# Side-chain changes in a nanobody against SixA

The target was the phosphohistidine phosphatase SixA from a Nitrospirota bacterium. The site spanned helix, strand and loop surfaces and was rich in charged residues.

Target sequence: MLFLIQHGEAMSEAEHPERPLTPRGRAEVQYVAELLARSSMPRPRDIWHSGKRRAAETAHIMTQALAPAASVQAVEGLMPNDDVQPMAHRLCRASDDLMIVGHLPFLSRLTSLLVAGQEEPALVRFRMGGVVALDRENERWVIVAVVTPELVRLDM

Starting nanobody: QVQLVESGGGSVQAGGSLRLSCAASGSTSNIEIYGWFRQAPGKEREGVAALWTEYGSTYYADSVKGRFTVSLDNAKNTVYLQMNSLKPEDTALYYCAANLKWVSAASKESSYDYWGQGTQVTVSA

All structures and binding effects described here were predicted by computation, and none was measured. Numbering runs sequentially along each chain, without an antibody scheme.

On the target, the site included helical R53, A56, E57 and H60, strand residues H49 and V72 to A74, and loop residues E18, G51, K52 and E76. Each variant was compared with the baseline, the best design so far, which at first was the starting nanobody.

## 1. S to E at position 104

Binder S104, in CDR3, rested against target K52. The prediction suggested that changing it to E left affinity higher. E104 formed a salt bridge with K52 and also touched target G51, so pairing a carboxylate with the lysine probably explained the gain. This variant became the baseline.

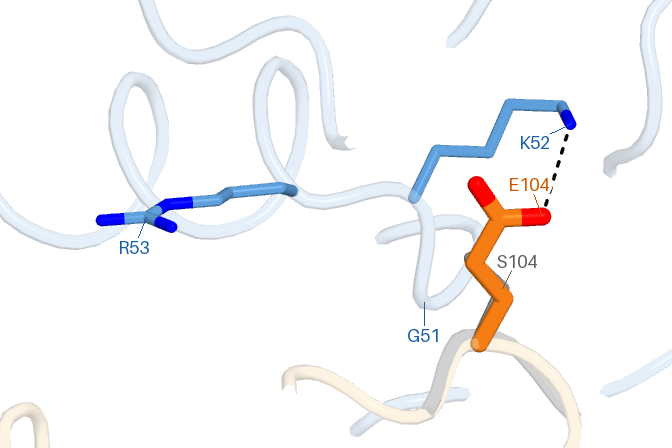
S to E at position 104, with the old side chain gray, the new one orange, and target G51, K52 and R53 blue. The close-ups each come from a single predicted structure, whose polar contacts are dashed; the text follows the consensus of the predictions, so the two can differ.

## 2. Y to P at position 55

Binder Y55, in CDR2, lay against target E57 and H60 and hydrogen-bonded to E57. Proline left the modelled hold on the target looser than the baseline's. P55 kept only the H60 contact, probably because its small ring could not span the helix surface. Y55 stayed.

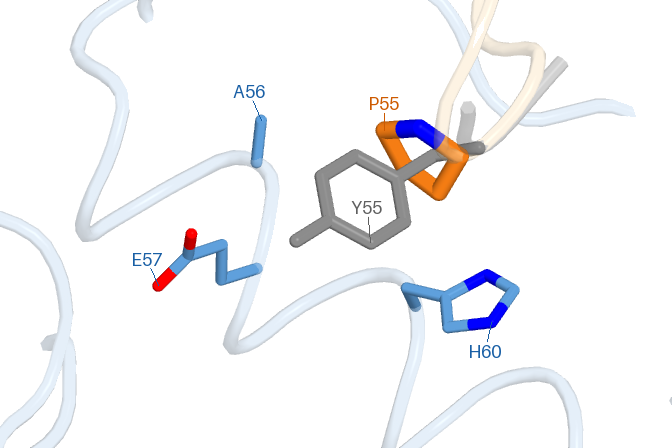
Y to P at position 55, beside target A56, E57 and H60.

## 3. S to A at position 57

Binder S57 hydrogen-bonded to target H49 and touched V72. The alanine variant gave a predicted loss of affinity and was dropped. A57 still touched V72 but had no hydroxyl to offer H49, which suggested that the hydrogen bond mattered.

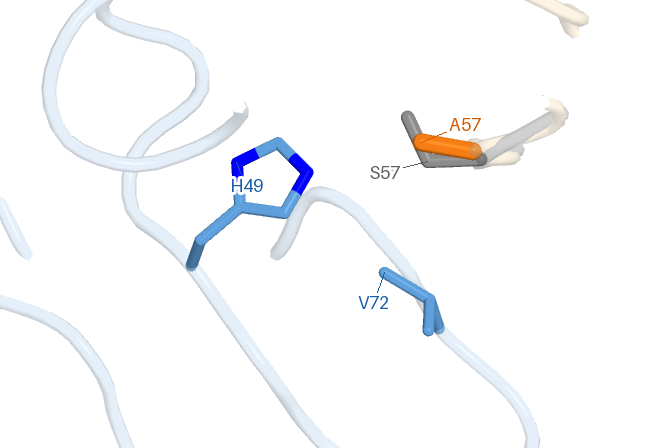
S to A at position 57, beside target H49 and V72.

## 4. Y to I at position 59

Binder Y59 leaned on target E76 and hydrogen-bonded to it. With isoleucine, the binder was expected to bind less avidly than the baseline. I59 touched target A74 instead. Elsewhere, binder E54 gained a salt bridge with target R53 and binder Y55 reached target A56, while binder E104 left target G51. Losing the E76 interaction probably outweighed the additions, and Y59 stayed.

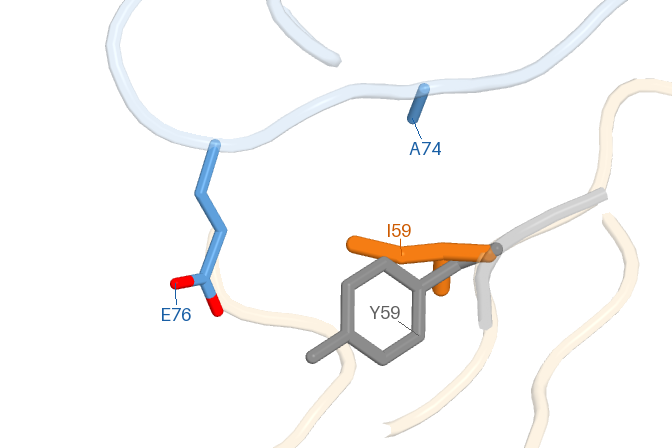
Y to I at position 59, beside target A74 and E76.

## 5. Y to F at position 55

This change removed the hydroxyl through which binder Y55 bonded to target E57. As a result, predicted affinity was gained. F55 covered target A56 as well as E57 and H60, and binder E54 formed a salt bridge with target R53. The fit of the ring against the helix apparently mattered more than the hydrogen bond. F55 joined E104 in the baseline.

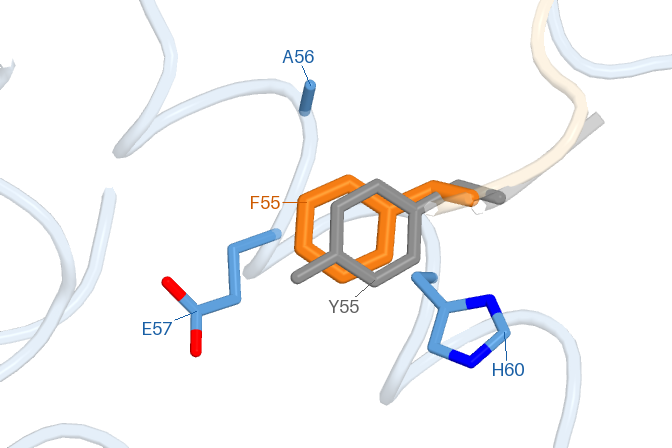
Y to F at position 55, beside target A56, E57 and H60.

## 6. Y to D at position 59

Binder Y59 now touched target A74 as well as bonding to E76. With aspartate there, affinity was predicted to decrease sharply. D59 only grazed A74, and binder S57 and Y60 lost their respective contacts with target V72 and Q73. A short acid probably both left a gap and repelled E76. The change was dropped.

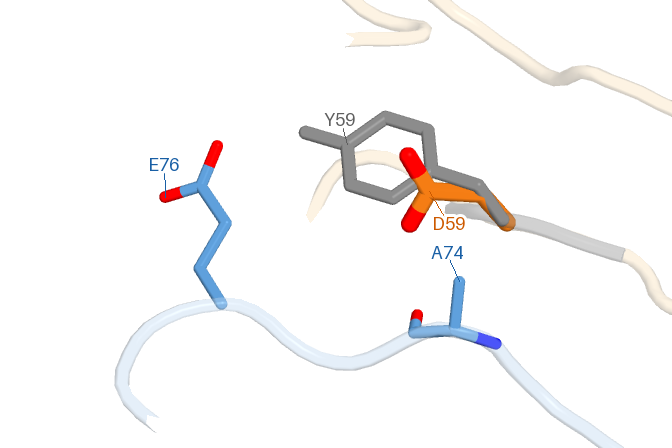
Y to D at position 59, beside target A74 and E76.

## 7. E to R at position 32

Binder E32, in CDR1, had no lasting contact with the target. Arginine appeared to leave computed affinity higher. R32 formed a salt bridge with target E18, although it also sat near the positive target R53. Binder E54 lost its bridge to R53, and binder S57 lost packing against target H49 and V72. Reversing the charge near E18 plausibly outweighed these costs. R32 entered the baseline.

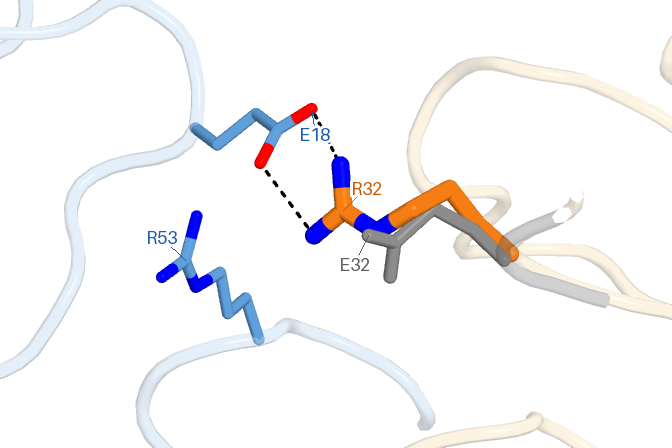
E to R at position 32, beside target E18 and R53.

## 8. R to K at position 32

Binder R32 paired with target E18 and lay near R53. Lysine left the predicted hold about as it was. K32 remained near R53 but lacked the salt bridge. The earlier gain therefore probably came from removing the acid or adding positive charge, more than from that particular bridge. R32 stayed.

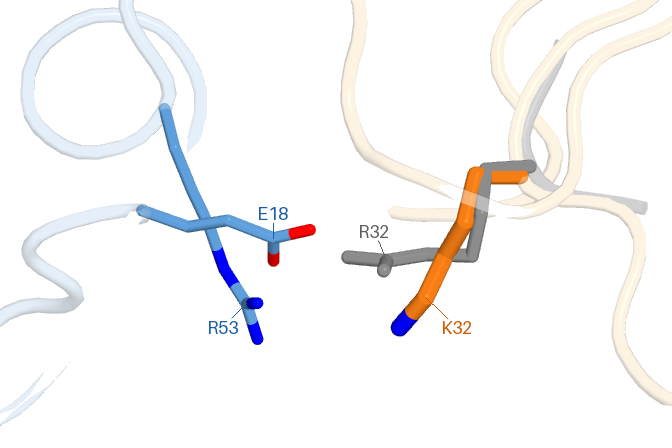
R to K at position 32, beside target E18 and R53.

## 9. W to Y at position 102

Binder W102 contacted target E18, K52, R53 and A56. It also hydrogen-bonded to the target's G51 backbone and made a backbone hydrogen bond with E18. The tyrosine variant showed a predicted affinity loss. Y102 kept most of these interactions but lost the A56 contact and the E18 bond, suggesting that the larger indole filled this space better. W102 stayed.

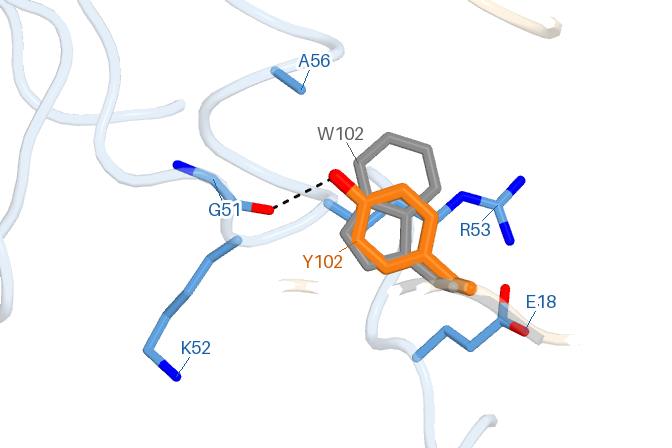
W to Y at position 102, among target E18, G51, K52, R53 and A56.

## 10. F to G at position 55

Binder F55 covered target A56, E57 and H60. The binder with glycine was expected to bind far less avidly than the baseline. G55 scarcely reached H60, and binder Y59 lost contact with target A74. Removing the ring probably uncovered the helix and may have loosened the loop. The change was dropped.

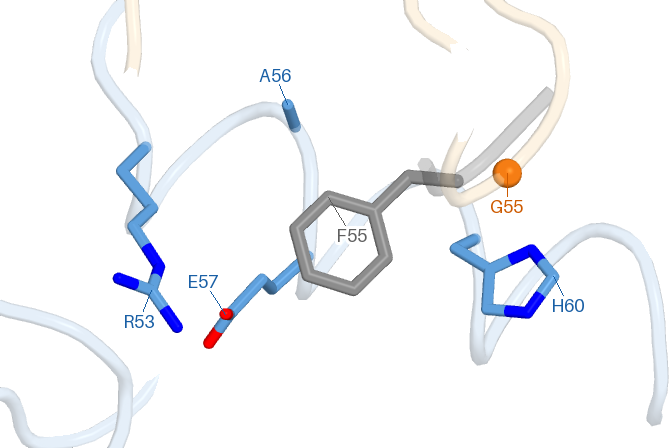
F to G at position 55, beside target R53, A56, E57 and H60.

## 11. Y to E at position 59

Binder Y59 lay across target A74 and E76. As a result of the change to glutamate, much predicted affinity was lost. The binder shifted, with E59 hydrogen-bonding to target H49 and H60 and touching V72. Although other contacts formed, binder W52 left target A74, binder F55 left target A56, and binder S57 lost its bond to H49. As with aspartate, an acid seemed poorly suited to the surroundings of E76. Y59 stayed.

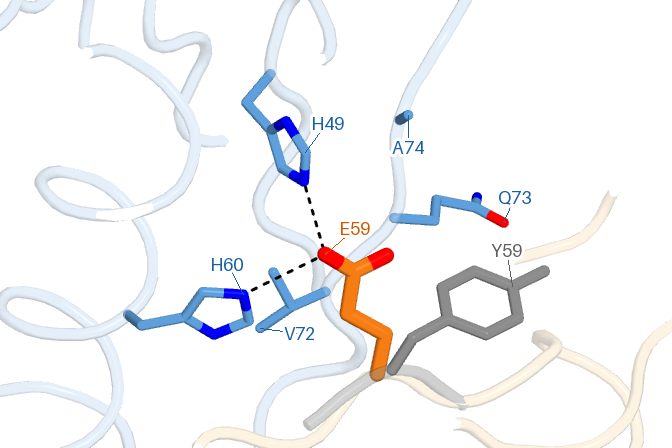
Y to E at position 59, with the old binder laid onto the new pose, beside target H49, H60, V72, Q73 and A74.

## 12. S to K at position 107

Binder S107 hydrogen-bonded to target E76. With lysine in its place, affinity was predicted to stay roughly put. K107 lay against E76 and formed a salt bridge, whose benefit may have been offset by the cost of desolvating and ordering a long, charged side chain. S107 stayed.

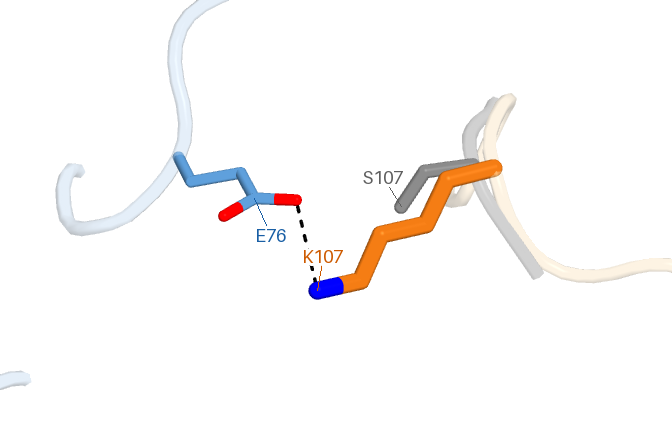
S to K at position 107, beside target E76.

## 13. S to M at position 57

Binder S57 still hydrogen-bonded to target H49. Methionine appeared to leave modelled affinity far lower. M57 touched target H49 and A56 without that bond, and binder T58 lost its backbone pairing with target V72. Binder Y60 and W102 also lost contact with target Q73 and K52, respectively. The extra bulk probably pried the paired strands apart, which would explain a heavier loss than with alanine. The change was dropped.

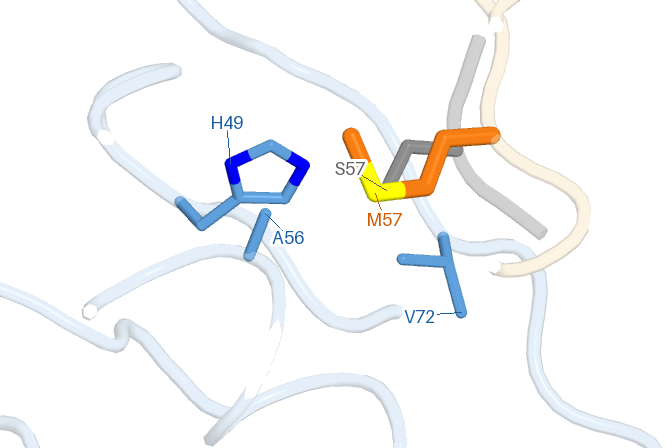
S to M at position 57, beside target H49, A56 and V72.

## 14. F to R at position 55

Binder F55 sat on the target helix at A56, E57 and H60. Arginine left the predicted hold much looser. R55 touched only H60 and made no salt bridge with E57. Binder T58 also lost a hydrogen bond to the target's V72 backbone, and binder E104 left target G51. A flexible, charged chain seemed a poor substitute for the nonpolar ring, and F55 stayed.

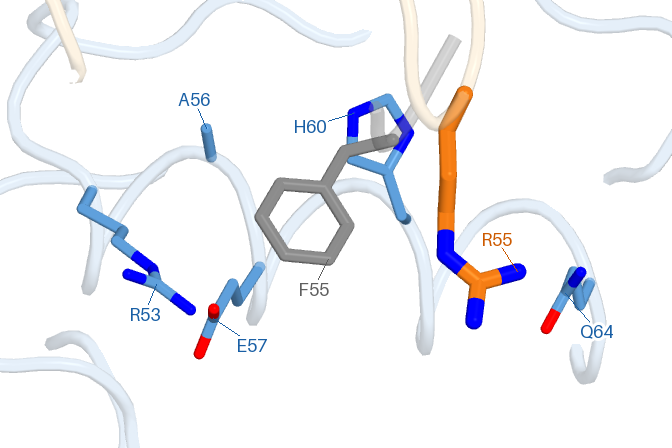
F to R at position 55, beside target R53, A56, E57, H60 and Q64.

## 15. F to V at position 55

Valine replaced the binder ring that spanned target A56, E57 and H60. This variant gave a predicted affinity loss and was dropped. V55 kept E57 and H60 and added a backbone hydrogen bond to H60, but missed A56. A small nonpolar group apparently supplied only part of the ring's packing.

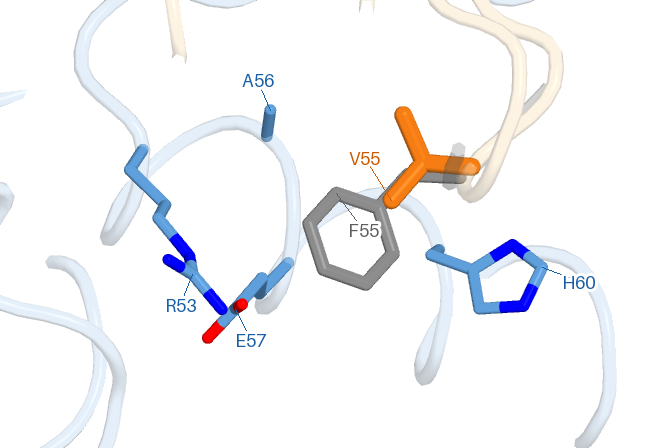
F to V at position 55, beside target R53, A56, E57 and H60.

## 16. E to F at position 104

Binder E104 touched target G51 and formed a salt bridge with K52. With phenylalanine, the binder was expected to bind far less avidly than the baseline. F104 touched both residues and reached target M79, but could not pair with the lysine's charge. Charge complementarity seemed to count for more here than added surface. E104 stayed.

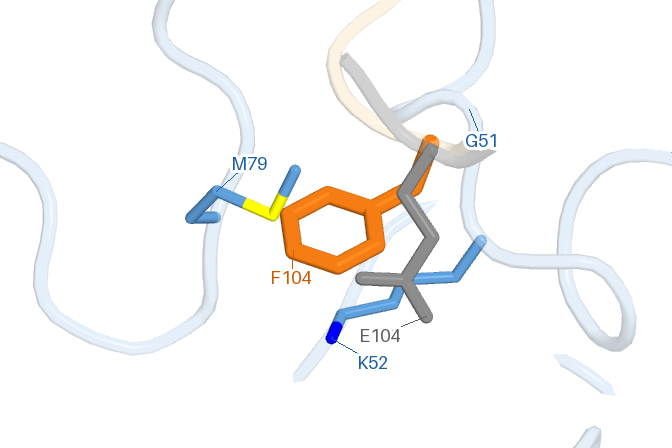
E to F at position 104, beside target G51, K52 and M79.

## The final design and what the target favored

The best design carried E to R at position 32, Y to F at position 55 and S to E at position 104. It was predicted to bind far better than the starting nanobody, and its interface was modelled with confidence.

Final sequence: QVQLVESGGGSVQAGGSLRLSCAASGSTSNIRIYGWFRQAPGKEREGVAALWTEFGSTYYADSVKGRFTVSLDNAKNTVYLQMNSLKPEDTALYYCAANLKWVEAASKESSYDYWGQGTQVTVSA

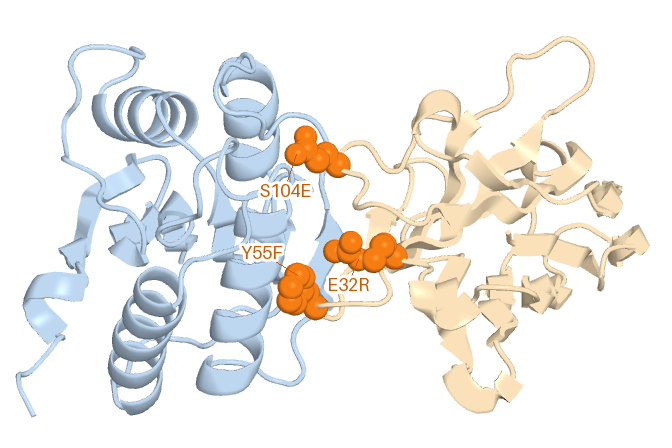
The whole final complex, with the target pale blue, the binder pale orange, and the side chains that differ from the start as orange spheres.

The predictions favored an interface carried by CDR2 and CDR3, with aromatic side chains at three binder positions. F55 covered the target helix, Y59 lay on target A74 and bonded to E76, and W102 reached from target E18 to A56. They also favored a small hydrogen-bonding residue at binder position 57, next to the backbone pairing of binder T58 with target V72 and A74.

Among charges, the predictions favored an acid at binder position 104, facing target K52, and either R or K at binder position 32, near target E18. S and K served about equally at binder position 107.

On the binder, they argued against small or charged replacements at position 55, bulk or loss of the hydroxyl at 57, isoleucine and especially acids at 59, a smaller ring at 102, and a nonpolar ring in place of the acid at 104.